The starting design is a 68-residue, three-helix minibinder against Dirigent protein 15 from Arabidopsis thaliana.

Target: RHESYYGNTKPAKLNEEKVTRVRFYLHDTLSGQNPTAVRIAHANLTGGSASPVGFGSLFVIDDPLTVGPEKHSKEIGNGQGMYVSGCKDLSKFTIVMYADLAFTAGKFNGSSISIFSRNPVAEEVGEREIAIVGGRGKFRMARGFVKVKTNKIDMKTGDAVLRYDATVYHY

Starting binder: AFFFRELFEALENTKDPEEVKKIIKLLEKLIRKYSKVATIPESVKYAFKKIKKKAKKKGFSVEIPDFV

In silico complex, binder last:
């Protein structure tokens, strides 16, 4: 009762596993007076100045998710979390992303998909894929993957619109 | 994509020729990957011209990608 931290243990029974496919666009904005991505930390390395894109940069994001790629397309949620530049060797540059993709409209309103994954932004060959490692609500115990395509990028500002094609296995 | 802005800022502030070469190699790779979906404004082209001039002044050369 009050003498232990654990309850009963028994074999699990899970509902039949199902797959859900969703497509949405993530809008990562670094420019303007209302950015959705901001740098909050960077390493101070030997050599005079911090390496802003090198090892040790950290960004926080709150990026809107929309039905279509247009700026004023219907919002259906937010991607919130962070991404880090954790690569010491720039010839192997990549990003690691830690984000929750939460839905605020439609049949998945109140549910979210959990991302913890390498995001291989600099690889020239193959499909760009990130891992789904969990979820909340209707996506509890989810796993799966997201195929990411860049729809638009502004090289001056860093602003981007990214298409997310998620394949979500859940119960 | 934050990495373009961060890379151009790094090029403006970095004086070590070996670091400049690494950053330019990465920029070339990223520009090549994203060229079909990217906007490359004149200010970016200007930035590369300045980097080439700065590299020559420090006694090394860099290959600058051709822009469309």
């Amino acid at each position: 009762r009050h003498e232990s931290y654990y309850g009963n243990t028994k074999p699990a029974k899970l509902n039949e596993e199902k797959v859900t496919r969703v497509r949405f666009y993530l809008h990562d904005t670094l420019s303007g007076q209302n950015p959705t991505a901001v740098r909050i930390a960077h390493a101070n390395l030997t050599g005079g100045s911090a390496s802003p894109v090198g090892f040790g940069s950290l960004f926080v994001i709150d990026d809107p998710l929309t039905v279509g790629p247009e700026k004023h397309s219907k919002e259906i949620g937010n991607g919130q979390g962070m991404y880090v530049s954790g690569c010491k060797d720039l010839s192997k540059f990549t990003i690691v992303m830690y984000a929750d993709l939460a839905f605020t409209a439609g049949k998945f309103n109140g549910s979210s998909i959990s991302i913890f994954s390498r995001n291989p932004v600099a690889e020239e060959v193959g499909e760009r894929e990130i891992a789904i490692v969990g979820g909340r609500g209707k996506f509890r115990m989810a796993r799966g993957f997201v195929k990411v395509k860049t729809n638009k990028i502004d090289m001056k500002t860093g602003d981007a619109v990214l298409r997310y094609d998620a394949t979500v296995y859940h119960y | 994509a934050f990495f373009f802005r961060e890379l151009f800022e790094a090029l403006e502030n970095t004086k070590d020729p070996e670091e400049v070469k690494k950053i330019i190699k990465l920029l070339e790779k990223l520009i090549r990957k994203y060229s079909k979906v990217a906007t490359i404004p004149e200010s970016v082209k200007y930035a590369f011209k300045k980097i080439k001039k700065k590299a020559k002044k420090k006694g090394f050369s860099v290959e600058i990608p051709d822009f469309v």

All structures and binding outcomes here are computed, with nothing measured.

The binder's first helix sets F2, F3 and F4 against hydrophobic target residues, including F59, Y83, F93 and I153. Its second helix meets the target loop from P120 to E124, and the following binder loop pairs its backbone with target I153 and M155. This design is the first baseline, the running best on which each trial builds.

## Trial 1

Binder F2 rests against target L30, F59, Y83 and I95, while binder T39 forms backbone hydrogen bonds with target I153 and M155. What does F2V+T39L do?

Prediction: Computed binding goes down, and the binder cannot be placed reliably. Either substitution could be responsible, and neither is kept.

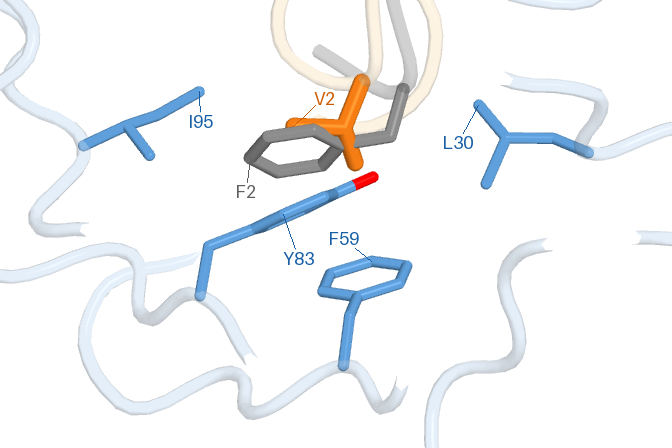
F2V near target L30, F59, Y83 and I95, with the old side chain gray, the new one orange and target residues blue. Throughout, dashed lines are the polar contacts of just the one model drawn; only those that persist from model to model count as bonds in the text.

## Trial 2

Binder Y46, in the third helix, has no lasting contact with the target. How does Y46W fare?

Prediction: It is predicted to be tolerated, and the baseline stays. Tryptophan makes no lasting contact either, which probably explains the indifference.

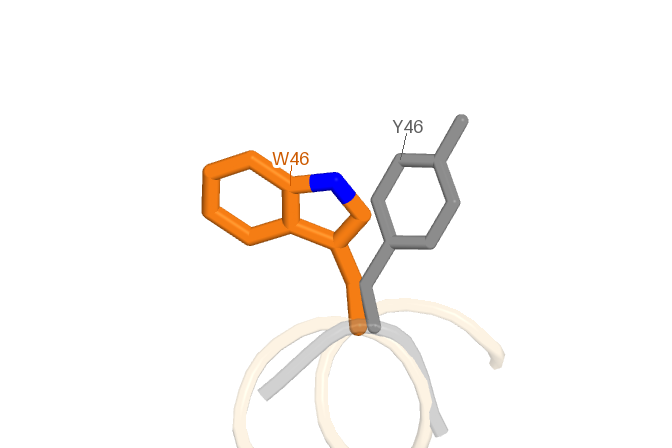
Y46W, with no target residue near enough to draw.

## Trial 3

In the first helix, R5 touches target L30, while E6 meets target V53 and F59 and forms a salt bridge with target R39. What comes of R5P+E6M?

Prediction: Computed binding goes up, and both substitutions enter the baseline. Proline lies against target T157 and G158, and methionine against target V53, G54 and F93. Proline often suits a helix's first turn, and methionine plausibly suits this nonpolar patch, but their contributions cannot be separated.

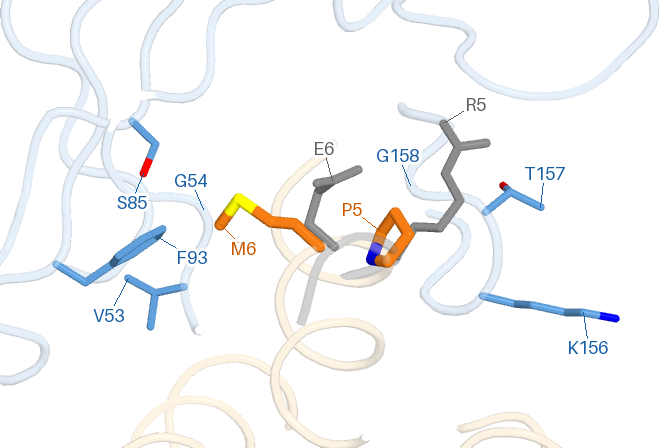
R5P+E6M with target V53, G54, F93, T157 and G158.

## Trial 4

Binder K33, in the second helix, hydrogen-bonds to the backbone of target V121 and E123. What happens with K33L?

Prediction: Computed binding holds level, so the baseline stands. Leucine gives up those bonds and touches target A122, whose backbone gains a hydrogen bond from binder K29, perhaps in compensation.

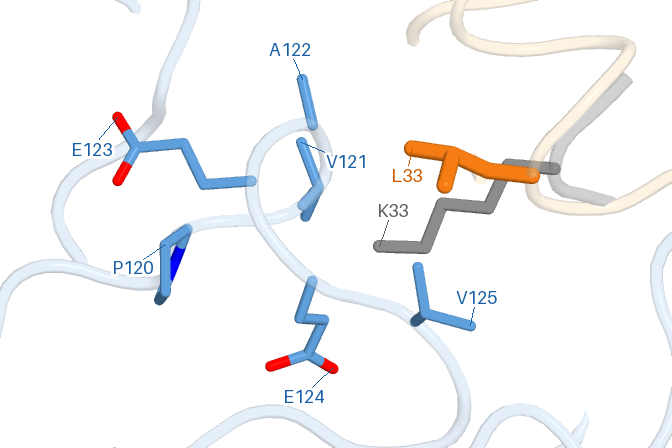
K33L beside target P120 through V125.

## Trial 5

Binder I31, also in the second helix, leans on target M155. What is the effect of I31F?

Prediction: It is computed to be unfavorable and is dropped. The ring still meets target M155, but binder L26 and K29 part from target F93 and E124, suggesting that its bulk shifts the helix.

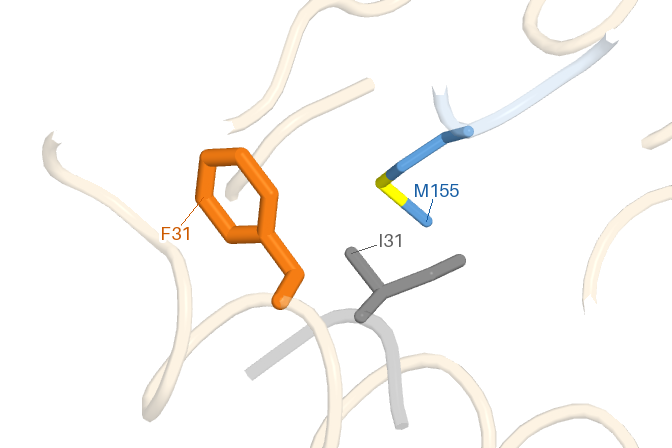
I31F beside target M155.

## Trial 6

Binder K33 bonds to the backbone of target V121 and E123. Its neighbor Y34 hydrogen-bonds to target V121 and R128 and touches target T150 and I153. How does K33L+Y34H compare?

Prediction: The pair is predicted to be tolerated but is not adopted. Leucine meets target A122 and E124. Histidine retains tyrosine's packing and bonds to target T150, which may offset the lost hydrogen bonds.

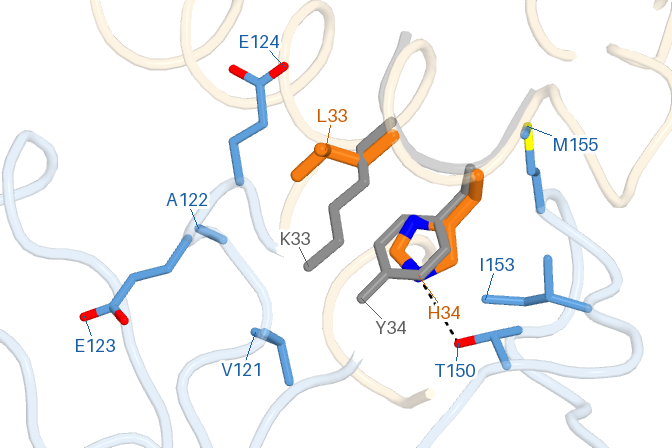
K33L+Y34H with target V121 through E124, T150 and I153.

## Trial 7

Binder F2 now sits against target F59, Y83, S85 and I95, and V44, in the third helix, against target M155. What does F2Y+V44F bring?

Prediction: A predicted loss, leaving the baseline in place. Binder F44 still touches target M155, while tyrosine leaves target S85 and I95 and bonds to the backbone of target V53. Its hydroxyl may redirect the ring, though neither substitution is tested alone.

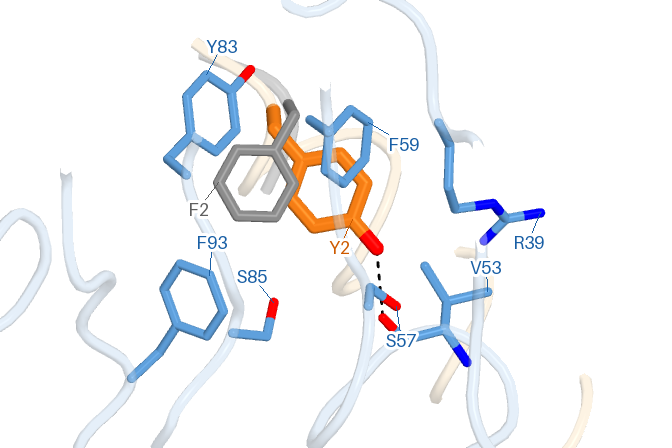
F2Y with target V53, F59, Y83, S85 and F93.

## Trial 8

Binder K33 holds the backbone of target V121 and E123, and V37, in the binder loop, touches target T150. Where does K33L+V37A lead?

Prediction: Computed binding is about the same, and neither is kept. Alanine still reaches target T150. Leucine meets target A122, and the bond from binder K29 to that residue returns, possibly compensating again.

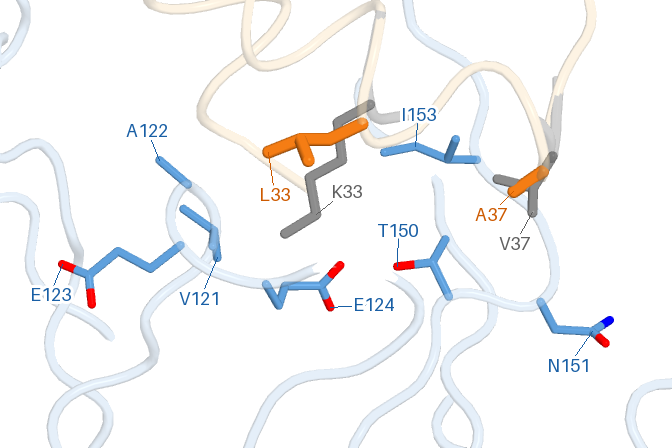
K33L+V37A with target V121 through E124, T150 and N151.

## Trial 9

Binder V37 contacts only target T150. What follows from the longer, polar side chain of V37Q?

Prediction: It is computed to be neutral, so valine stays. Glutamine adds contact with target N151 and a backbone bond to target I153, but these bring no evident benefit.

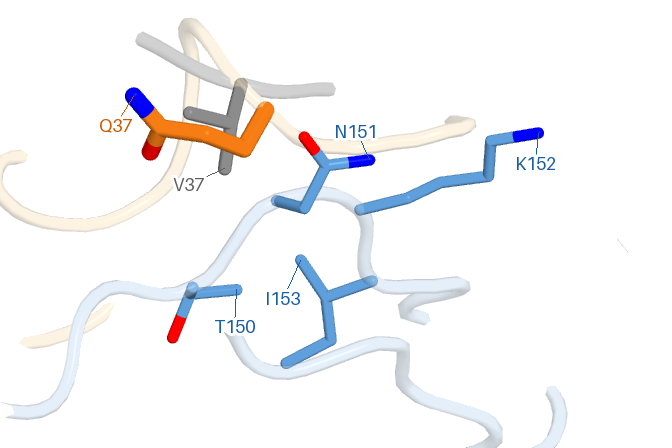
V37Q along target T150 through I153.

## Trial 10

Binder I31 has target M155 as its only partner. How does I31H fare?

Prediction: It is predicted to be advantageous and joins the baseline. Histidine keeps that partner, while binder A1, F8 and K29 gain contacts with target D28, K156 and A122, respectively. A compact polar ring may fit here better than isoleucine or phenylalanine, although the local contact does not show why.

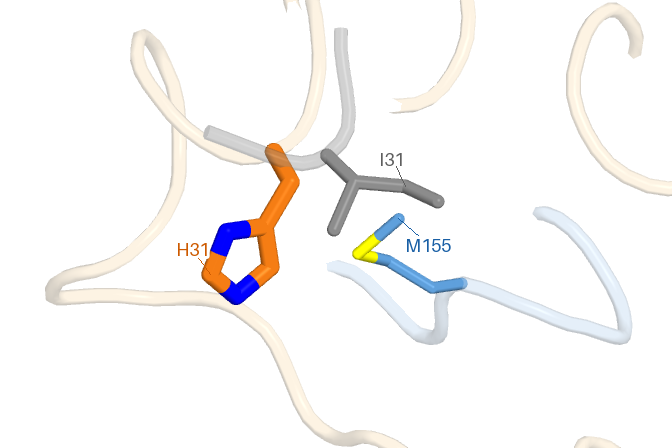
I31H beside target M155.

## Trial 11

Binder V37 now touches target T150 and N151 and pairs its backbone with target I153. What does V37A do alone?

Prediction: Computed binding is essentially unchanged, and the baseline stands. Alanine preserves the contact with target T150 and the backbone bond, which probably depends little on the side chain.

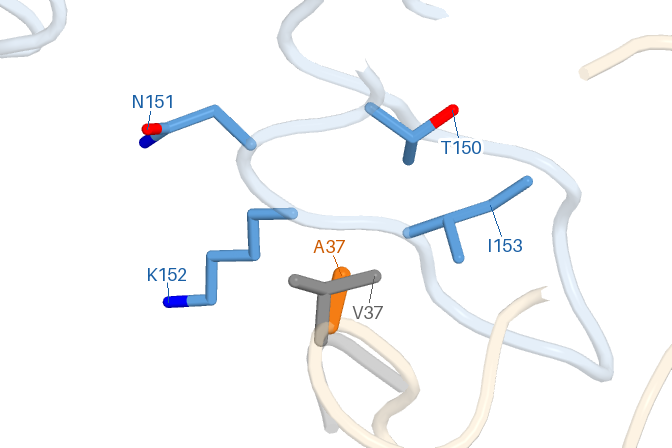
V37A along target T150 through I153.

## Trial 12

The ring of binder F2 lies among target F59, Y83, S85, F93 and I95. What happens with F2A?

Prediction: A predicted gain, carried into the baseline. Alanine still touches target F59 and Y83, and its backbone now hydrogen-bonds to the latter. A very small side chain may let the helix tip approach more closely than valine or an aromatic ring allows.

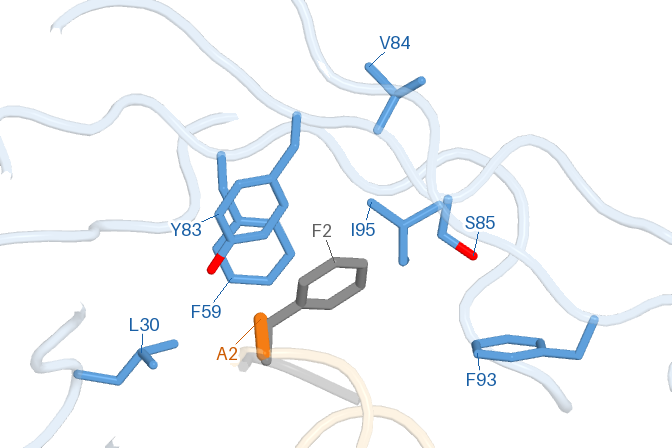
F2A with target F59, Y83, S85, F93 and I95.

## Trial 13

Binder K33 now hydrogen-bonds to the backbone of target P120 as well as V121 and E123. What does K33L do on this baseline?

Prediction: Computed binding goes down sharply, no dependable placement emerges, and lysine stays. Leucine was tolerated before I31H and F2A, so the design seems to have grown reliant on lysine's amino group holding this loop.

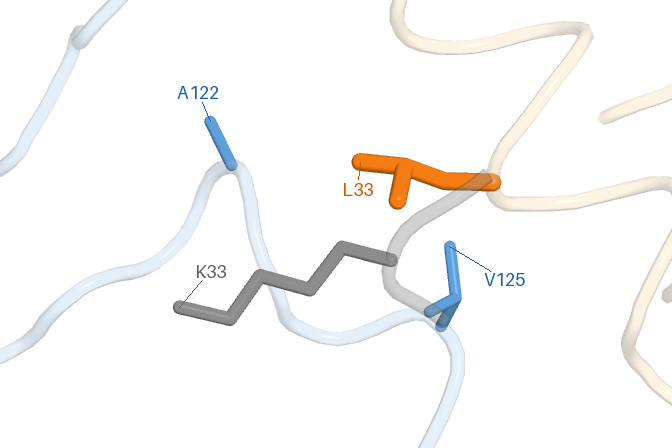
K33L near target A122 and V125, with the old binder overlaid on the new pose.

## Trial 14

Binder K33 has those same backbone partners, while binder Y46 lacks a stable target contact. What comes of K33L+Y46W?

Prediction: The pair is predicted to be severely damaging and is discarded. The binder's position is again uncertain. Losing lysine is the likely cause, with tryptophan offering no rescue.

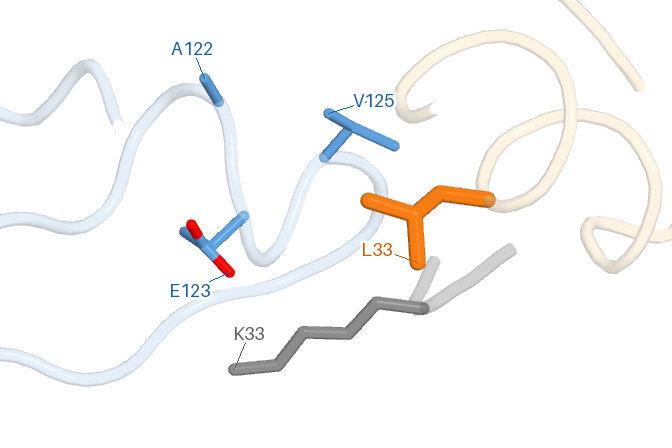
K33L near target A122, E123 and V125, with the old binder overlaid on the new pose.

## Trial 15

Binder P5, early in the first helix, rests on target T157. How does P5T compare?

Prediction: Computed binding probably goes down, so proline remains. Threonine bonds to the backbone of target T157, but binder A10 loses target P52 and V53. Proline's rigidity may help position the helix.

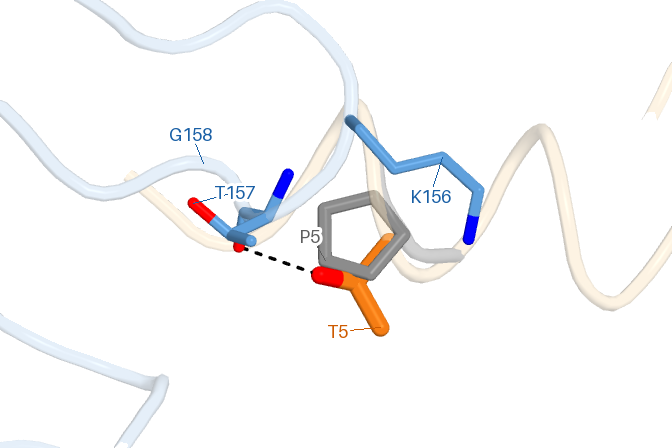
P5T with target K156, T157 and G158.

## Trial 16

Binder H31 lies against target M155. What is the effect of H31F?

Prediction: A large predicted loss, and histidine is retained. Phenylalanine keeps the contact, but as in trial 5, binder L26 and K29 separate from target F93 and E124. The larger ring again appears to displace the second helix.

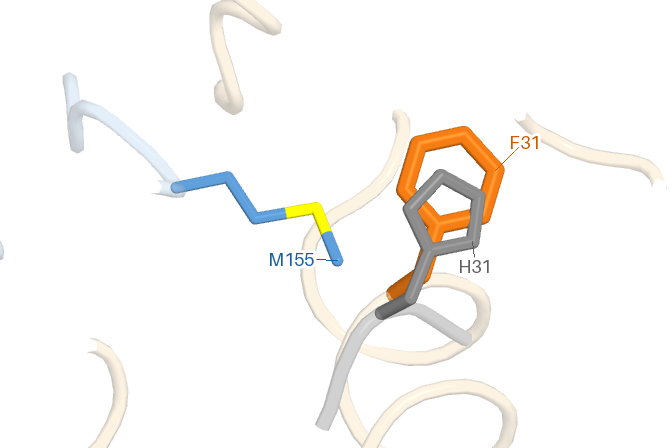
H31F beside target M155.

## Trial 17

Binder K29, in the second helix, touches target E124. What does K29Y bring?

Prediction: It is computed to be unfavorable and is not kept. Tyrosine bonds to the backbone of target E123 and E124, but binder R32 loses its salt bridge to the latter. Positive charge may suit this acidic stretch better than extra hydrogen bonds.

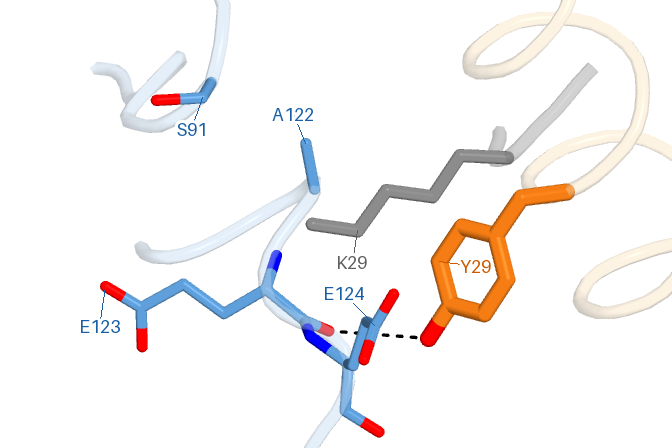
K29Y with target S91, A122, E123 and E124.

## The resulting design

The best design carries F2A+R5P+E6M+I31H. Its predicted binding is far better than the starting design's, with moderate confidence in the modelled interface.

Final binder: AAFFPMLFEALENTKDPEEVKKIIKLLEKLHRKYSKVATIPESVKYAFKKIKKKAKKKGFSVEIPDFV

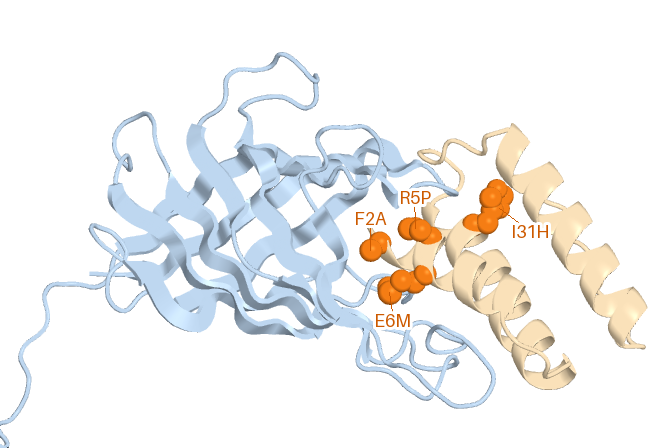
The final complex, with the target pale blue, the binder pale orange and side chains that differ from the start as orange spheres.

## What does this target want from a binder?

In the first helix, the predictions favor a tiny side chain at position 2, against target F59 and Y83, and proline at 5 together with methionine at 6. Binder F3 and F4 supply hydrophobic packing, though neither was varied.

In the second helix, they favor histidine at 31 beside target M155, and lysines at 29 and 33 facing the target loop from P120 to E124. Binder positions 37 and 39 pair with the target backbone, and 37 accepts valine, alanine or glutamine.

The predictions argue against phenylalanine at 31, tyrosine at 29 and, once the other favored residues are present, leucine at 33. A substitution tolerated on one baseline can be costly on another.